# Tuning a minibinder against a YbaK-family protein

The target is a YbaK/aminoacyl-tRNA synthetase-associated domain-containing protein from Sphingomonadales.

Target sequence: MTEDELYAEFAKAGIATETIEHPPVYTVDQSTAIHDALPAAHTKNLFLKDKHKRLWLIVLPSDRRADLKAFAELLGAGKFSFGKADEMEQVLGVSPGSVTPLAIANTTPGEVSLVFDAAFAGADRIAVHPLRNTATVAMPFAALVTWLEARGHAVRTVALP

Starting binder: GMRLFRVIMKSLTEDVKLISHIPAEEVITPKTMMDHFVNVEDVEFLKREGNKWYFDVIKNNKDWKAVFELIEKL

Structure prediction before any mutation:
Amino acid sequence: MTEDELYAEFAKAGIATETIEHPPVYTVDQSTAIHDALPAAHTKNLFLKDKHKRLWLIVLPSDRRADLKAFAELLGAGKFSFGKADEMEQVLGVSPGSVTPLAIANTTPGEVSLVFDAAFAGADRIAVHPLRNTATVAMPFAALVTWLEARGHAVRTVALP
Amino acid sequence: GMRLFRVIMKSLTEDVKLISHIPAEEVITPKTMMDHFVNVEDVEFLKREGNKWYFDVIKNNKDWKAVFELIEKL
């Protein structure tokens, strides 16, 4: 799946998107400009492996600190560790730093357990990488969930600790 | 049917570019295009050149230039 193919699919589904281009690593001032220009719930994307070798993608607000032990307990997962760069490339088809829930479209249904924090639910947009870390795309959260489910992927939305 | 528009907004004061992909029905005028600008303080239509429509936009109290372009019929 390419970025252009993503935009074409979203357009055919009636999903309007807004994308900002930026460097892969940016300053505090650049981060402020990005967030001001692209009002949306910005994300932190954790590609994790649990003790039972199950793969997870946990998406939470960018300003939130992750408590992996608490996440594992809530989700009924084994102890988490971070997925390796080669696992990201083989499973998600993305480089480190470009992890995104949109990359679930590159996986087989059930291969990666996708979890969103409940803070993303509602009328506001979610901001995620469009398969590269030099851009961020905003779209309605419900539309992203529907699009993933239409492709056969289960989506969990839970209040993460 | 549906048509695909690409909107490119460039800040005049910062090195920032926004790119939107907007599906819209076939009856599109500058007035209805102005409704597609989100989180902006003001929009002014300037001109049309072929399949491109040009706007001045105020966003976050800064000046931007915007171009709507019809790029595909869906």

Nothing here was measured: every structure and outcome comes from computational prediction.

## Step 1

What do p.Ile19Thr, in the binder's second strand, and p.Asn60Asp, in a loop, do to the starting design?

Result: The pair is predicted to weaken binding, and the starting sequence remains the working design. Binder Ile19 pairs its backbone with target Thr19 and rests against target Glu21, while binder Asn60 hydrogen-bonds to the backbone of target Asp36. The variant cannot be placed reliably. Aspartate lacks asparagine's side-chain hydrogen-bond donor, which may matter, but either mutation could be responsible.

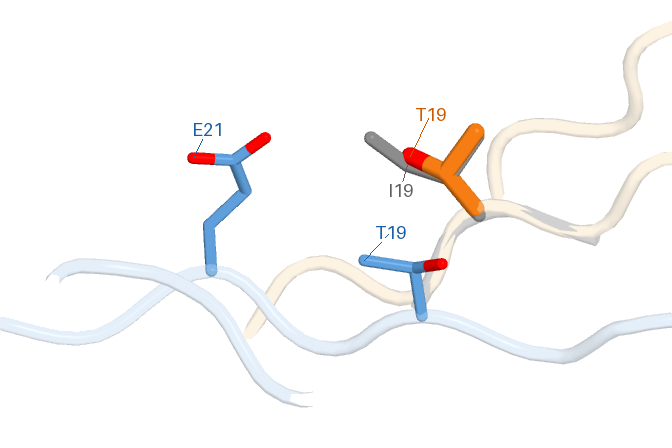
Binder p.Ile19Thr beside target Thr19 and Glu21, with the old side chain gray, the new one orange and target residues blue. Here and below, any dashes link polar atoms that lie close in one sampled model; the text goes by what most predictions agree on, which may be fewer bonds.

## Step 2

What if p.Ile19Thr comes with p.Glu14Gly and p.Val16Ile instead?

Result: This trio is predicted to improve binding and is carried forward. Binder Thr19 keeps the backbone pairing but lets go of target Glu21. The larger Ile16 reaches target Ala37 as well as Ile20, and loop position 14 stays off the interface.

Binder Ser20 replaces His21 in bonding to the backbone of target Thr17, Phe37 meets target Glu18, and Asn60 bonds to the backbone of target Ala37. Binder Leu4 loosens from target Ala11, and Lys17 loses its salt bridge to target Glu21. No single mutation can take the credit, but tolerance of threonine here casts suspicion on Asp60 in step 1.

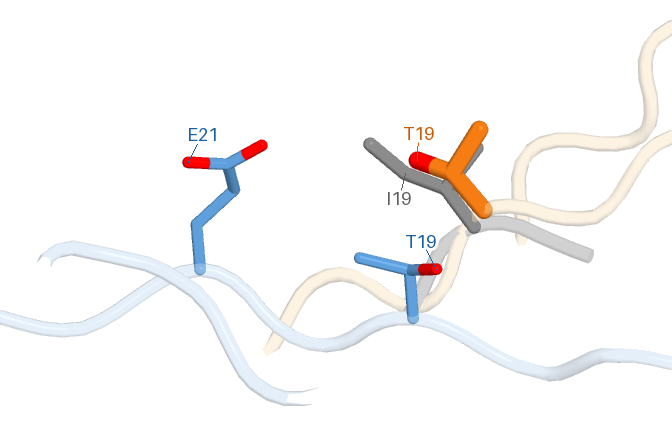
Binder p.Ile19Thr with target Thr19 and Glu21.

## Step 3

How does the binder respond to p.Ile22Val in its second strand together with p.Asn60Tyr?

Result: The variant scores below the working design and is dropped. Binder Tyr60 hydrogen-bonds to target Glu18 and Arg125 and still touches Pro39, but gives up the bond to the backbone of target Ala37. Binder Phe37 leaves target Glu18, and the shorter Val22 loses a faint contact with target Ala11. New hydrogen bonds need not repay the contacts they displace.

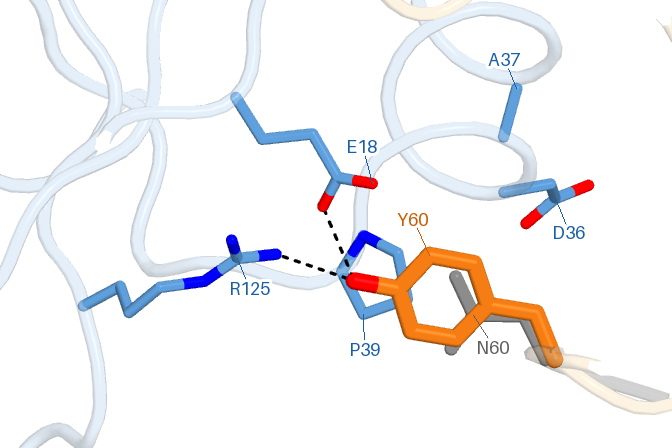
Binder p.Asn60Tyr among target Glu18, Asp36, Ala37, Pro39 and Arg125.

## Step 4

Does trimming a binder loop residue with p.Val40Ala matter?

Result: The mutation is predicted to be neutral and is not kept. Neither side chain holds a lasting contact with the target, yet the binder settles differently. Its Leu4, His21 and Pro23 gain contacts with target Ala11, Thr17 and Gly14, respectively, while its Ile16, Ser20 and Phe37 lose theirs with target Ile20, Thr17 and Glu18. The exchanges may roughly cancel.

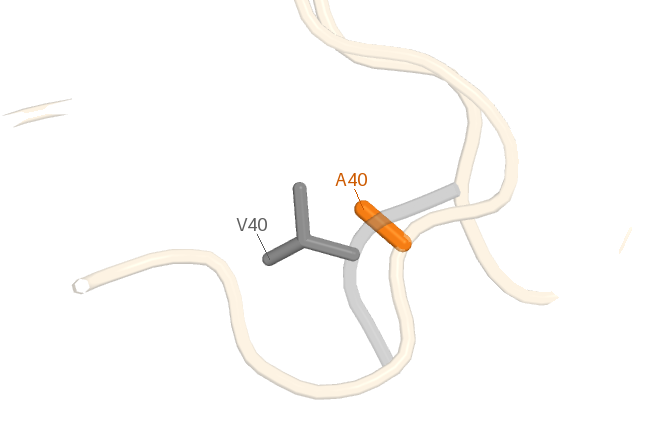
Binder p.Val40Ala, with the old binder laid onto the new pose and no target residue near enough to draw.

## Step 5

What follows from combining p.Ser20Phe, p.Asn39Asp and p.Glu72Arg?

Result: The set is predicted to be strongly deleterious and is discarded. In the working design, binder Ser20 bonds to the backbone of target Thr17, while Asn39 and Glu72 only graze target Pro39 and Lys12. The variant has no dependable binding arrangement. Phenylalanine replaces a small hydroxyl-bearing side chain with a bulky ring, and arginine could repel target Lys12, but these effects are not separated.

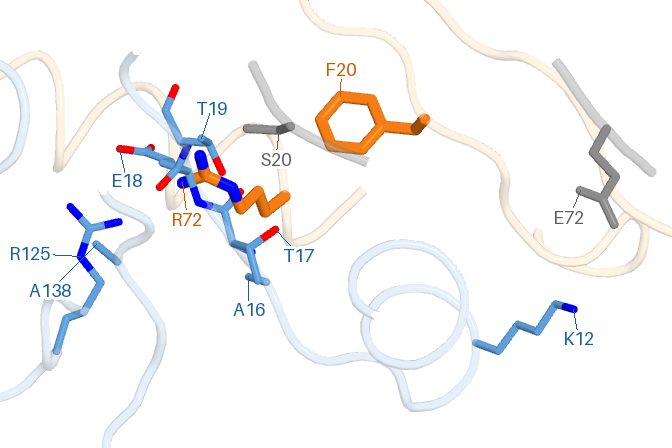
Binder p.Glu72Arg and p.Ser20Phe laid onto the earlier pose, near target Lys12, Ala16, Thr17, Glu18, Thr19, Arg125 and Ala138.

## Step 6

And if p.Ser20Phe is joined by the loop mutations p.Phe37Leu and p.Asn39Gln?

Result: Predicted binding is again greatly diminished, so the working design stands. No trustworthy complex emerges. Beyond replacing Ser20, the variant removes the binder ring that lies against target Glu18 and lengthens the residue beside target Pro39. Phe20 is a shared suspect in steps 5 and 6, although both also alter binder Asn39.

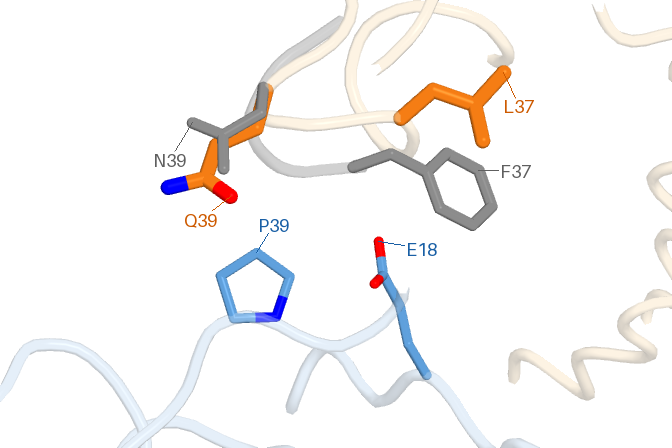
Binder p.Asn39Gln and p.Phe37Leu laid onto the earlier pose, with target Glu18 and Pro39.

## Step 7

What does p.Lys62Ile do in the binder's fifth strand?

Result: It is predicted to boost binding and joins the working design. Lys62 has no stable partner on the target, whereas Ile62 sits against target Ala37. Binder Trp64 now reaches that alanine too, Leu18 contacts target Glu18, and the backbone of Val38 hydrogen-bonds to the same glutamate. A branched hydrocarbon probably covers alanine's methyl group better than a flexible, charged lysine, helping its neighbors settle.

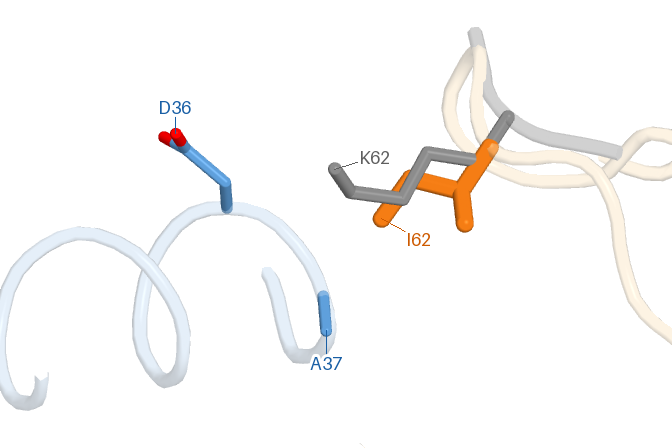
Binder p.Lys62Ile beside target Asp36 and Ala37.

## Step 8

What comes of p.Ile28Leu in a binder loop and p.Asp35Lys in its helix?

Result: The pair is predicted to impair binding and is left behind. Neither position consistently touches the target before or after, so the contacts do not explain the loss. An effect on the binder's own shape or charge is possible.

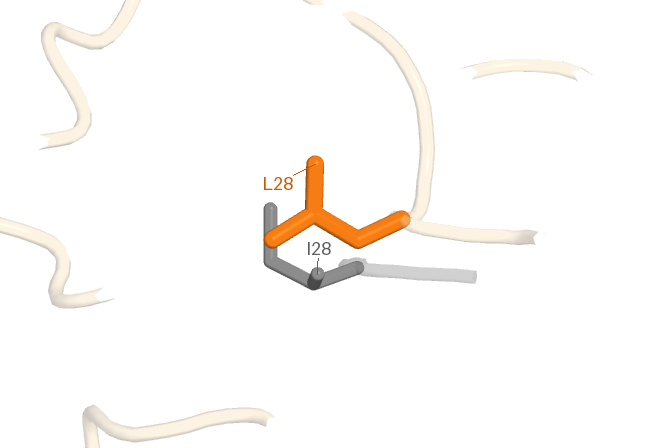
Binder p.Ile28Leu, with no target residue close enough to show.

## Step 9

How do p.Asp56Asn, p.Asn60Asp and p.Trp64Tyr fare together?

Result: They score far below the working design and are not adopted. Position 56 is off the interface either way. Binder Asp60 loses asparagine's contacts with target Ala37 and Pro39, and the smaller Tyr64 no longer reaches Ala37.

The binder moves: its Ile16, Leu18 and Ser20 lose contacts with target Ala37, Glu18 and Thr17, while Leu4, His21 and Pro23 gain the contacts seen in step 4. Losing the hold around target Ala37 is a plausible cause.

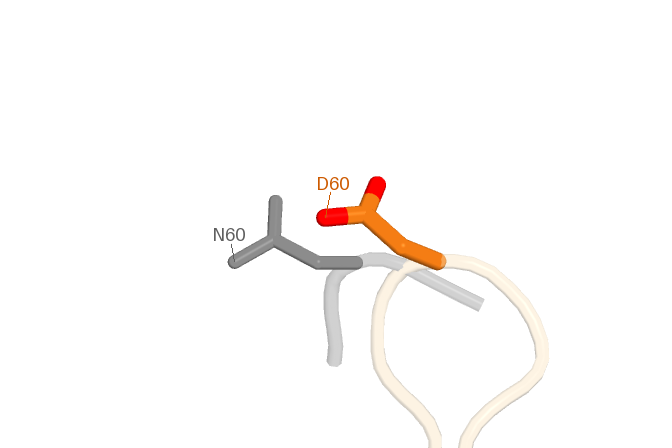
Binder p.Asn60Asp, with the old binder laid onto the new pose and no target residue within drawing range.

## Step 10

What is the effect of p.Leu4Phe, in the binder's first strand, with p.Phe37Tyr?

Result: A large loss of binding is predicted, and neither mutation is retained. Binder Leu4 only brushes target Ala11, and Phe37 lies against target Glu18. With a ring at position 4 and an added hydroxyl at 37, the binder's placement becomes uncertain. This step cannot tell which is less welcome.

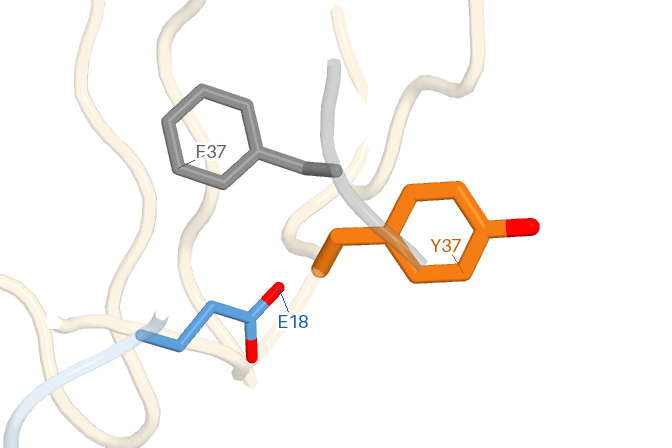
Binder p.Phe37Tyr laid onto the earlier pose beside target Glu18.

## Step 11

What happens with p.Lys17Tyr, p.Asn60Ile and p.Trp64Gln?

Result: The combination is predicted to weaken binding sharply and is set aside. Binder Lys17 meets target Glu21 through backbone pairing and side-chain contact, while Asn60 and Trp64 both engage target Ala37. The variant yields no credible complex. Isoleucine cannot make asparagine's side-chain hydrogen bond, and glutamine lacks tryptophan's broad nonpolar face, so the Ala37 patch may suffer twice. Tyr17 cannot be judged separately.

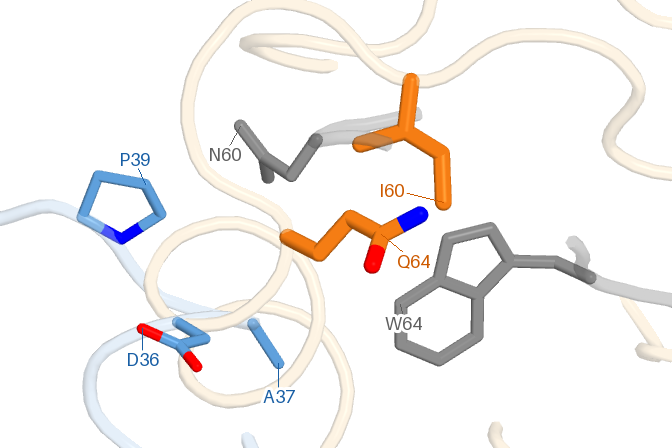
Binder p.Asn60Ile and p.Trp64Gln laid onto the earlier pose, with target Asp36, Ala37 and Pro39.

## Step 12

How does the binder's second strand take p.Ile16Met and p.Ser20Val?

Result: The variant scores far below the working design, which stays unchanged. Binder Ile16 nestles among target Ile20, Ala33 and Ala37, and Ser20 bonds to the backbone of target Thr17. After mutation, the binder has no reliable position. Valine, like phenylalanine earlier, lacks serine's hydroxyl, though the more flexible methionine could also contribute.

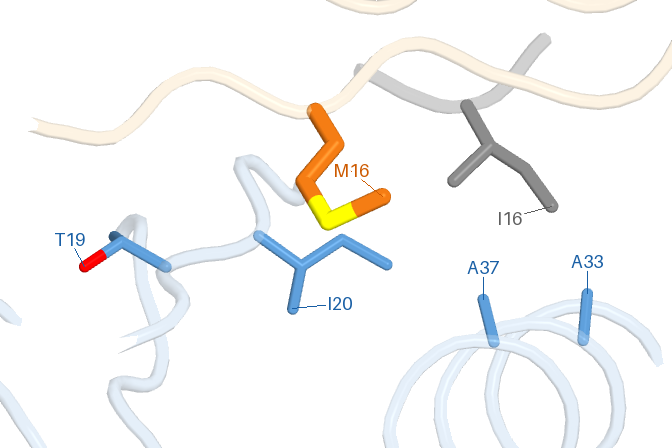
Binder p.Ile16Met laid onto the earlier pose among target Thr19, Ile20, Ala33 and Ala37.

## Step 13

What about p.Pro23Gly and p.Lys59Arg, in the binder's second and fourth strands?

Result: Together they are predicted to impair binding severely and are rejected. Glycine loses proline's contact with target Ala11 and probably loosens the backbone. Binder Arg59 preserves lysine's salt bridge to target Glu18 but puts positive charge near target Arg125. Binder Lys17 also loses its backbone bond to target Glu21, and Leu18 and Val38 disengage from Glu18. Flexibility, repulsion or both could be at work.

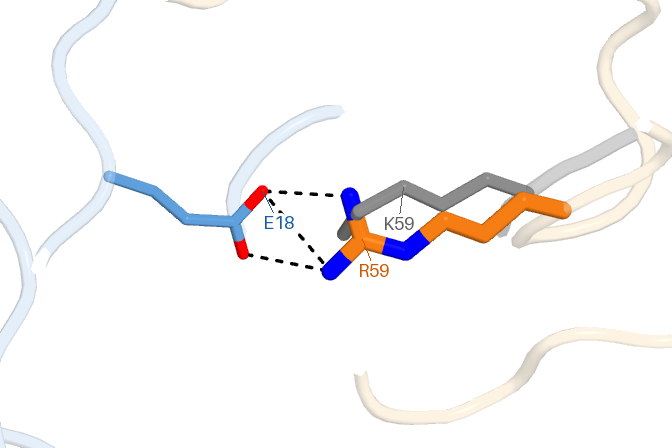
Binder p.Lys59Arg with target Glu18.

## Step 14

What do the neighboring strand mutations p.Ile16Leu and p.Lys17Leu bring?

Result: They are predicted to be strongly beneficial, and both enter the working design. Binder Leu16 only skims target Ala33 and Ala37 and loses isoleucine's contact with target Ile20. Leu17 keeps lysine's backbone bond and side-chain contact with target Glu21. The contacts alone do not account for so large a gain.

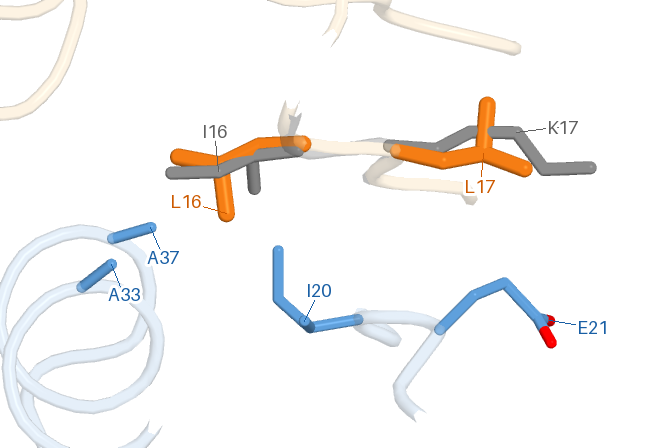
Binder p.Lys17Leu and p.Ile16Leu with target Ile20, Glu21, Ala33 and Ala37.

## Step 15

What does p.Leu17Lys do, restoring lysine while Leu16 stays?

Result: The reversal is predicted to diminish binding, so Leu17 remains. Both residues make the same kinds of contact with target Glu21, but with lysine, binder Trp64 slips off target Ala37. This isolates a contribution from Leu17. Lysine forms no salt bridge here despite the nearby acid, and leucine may fit better against the glutamate's hydrocarbon stem or steady the strand.

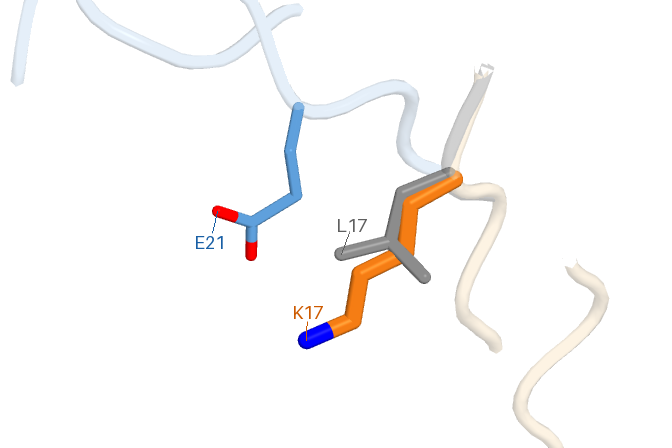
Binder p.Leu17Lys beside target Glu21.

## Step 16

How does p.Leu4Met, a swap between nonpolar residues, affect the design?

Result: It is predicted to weaken binding greatly and is not carried forward. Methionine, like leucine, makes only glancing contact with target Ala11. However, binder Pro23 loses that alanine, and Val38 loses target Arg125. Leu4 may therefore matter mainly by supporting the binder's shape.

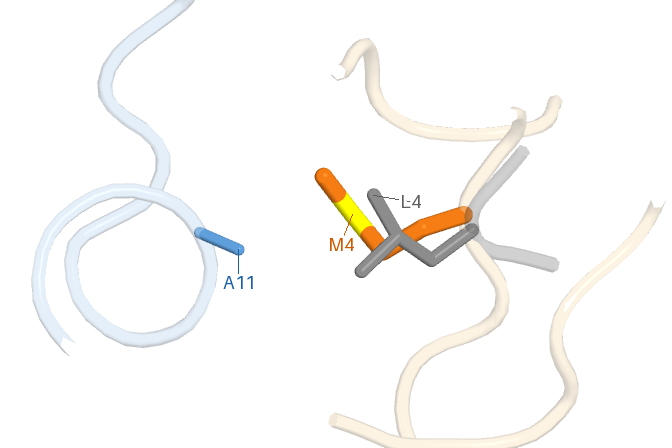
Binder p.Leu4Met near target Ala11, with the old binder laid onto the new pose.

## Step 17

What is the outcome of p.Leu18Phe, p.Ile22Lys and p.Val38Phe?

Result: The three score far below the working design and are dropped. Binder Leu18 fits against target Glu18 and Ile20, and Ile22 lightly touches target Ala11. Binder Val38 leans on target Arg125 while its backbone bonds to Glu18. The variant cannot be docked convincingly. The new rings may crowd the Glu18 region, and lysine adds charge beside a nonpolar residue, but the blame cannot be divided.

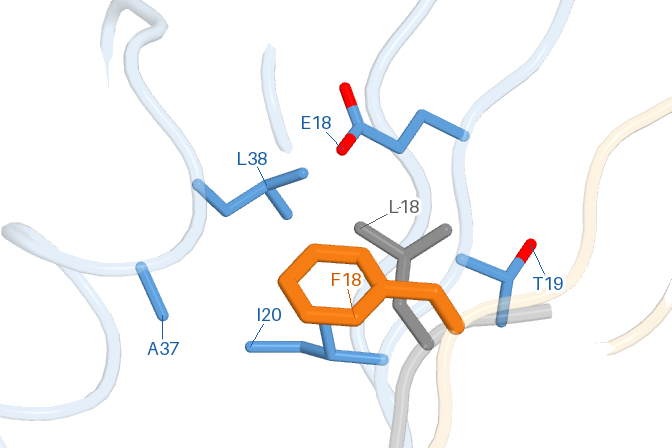
Binder p.Leu18Phe among target Glu18, Thr19, Ile20, Ala37 and Leu38.

## Step 18

What does p.Leu4Phe do on its own?

Result: It is predicted to be highly deleterious, and Leu4 stays. Leucine's light contact with target Ala11 gives way to a complex that cannot be modelled with confidence. Phe4 could thus explain step 10 without any fault in Tyr37. Since methionine also fares badly, leucine's particular shape seems to matter more than nonpolar character alone.

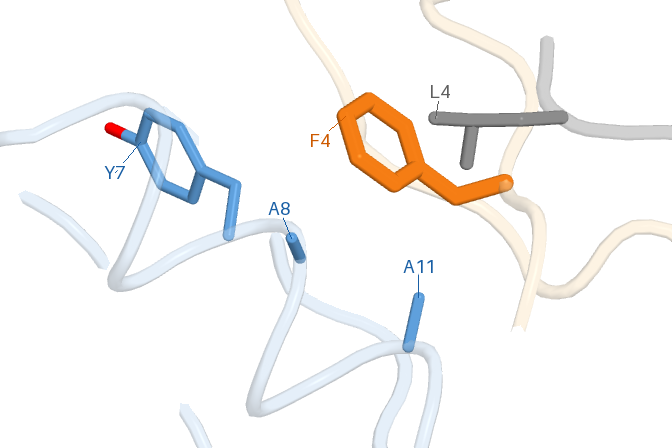
Binder p.Leu4Phe near target Tyr7, Ala8 and Ala11.

## What the target asks of a binder

The best design comes from step 14. It scores far above the start, has a confidently predicted interface, and carries p.Glu14Gly, p.Val16Leu, p.Lys17Leu, p.Ile19Thr and p.Lys62Ile.

Final binder: GMRLFRVIMKSLTGDLLLTSHIPAEEVITPKTMMDHFVNVEDVEFLKREGNKWYFDVIKNNIDWKAVFELIEKL

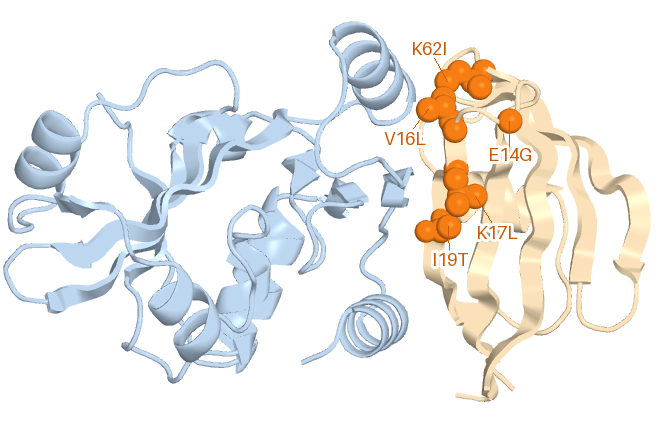
The final complex, with the target pale blue, the binder pale orange and side chains that differ from the start as orange spheres.

The predictions favor a binder strand running along target residues 17 to 21. Binder Leu17 and Thr19 pair their backbones with target Glu21 and Thr19, Leu18 covers target Glu18 and Ile20, and the small, polar Ser20 bonds to target Thr17. At position 17, leucine is preferred to lysine.

Around target Ala37, they favor nonpolar cover from binder Ile62 and Trp64, with the amide of Asn60 bonding to the target backbone beside Pro39. Target Glu18 is held by binder Phe37, the Val38 backbone and the charge of Lys59. Binder His21, Pro23 and Leu74 meet target Tyr7, Ala11 and Lys12, respectively.

The clearest substitutions to avoid are methionine and phenylalanine at binder position 4. Replacing Ser20, Asn60 or Trp64, placing rings at 18 and 38, or pairing Gly23 with Arg59 also goes with weaker predicted binding, though those warnings rest on combined mutations.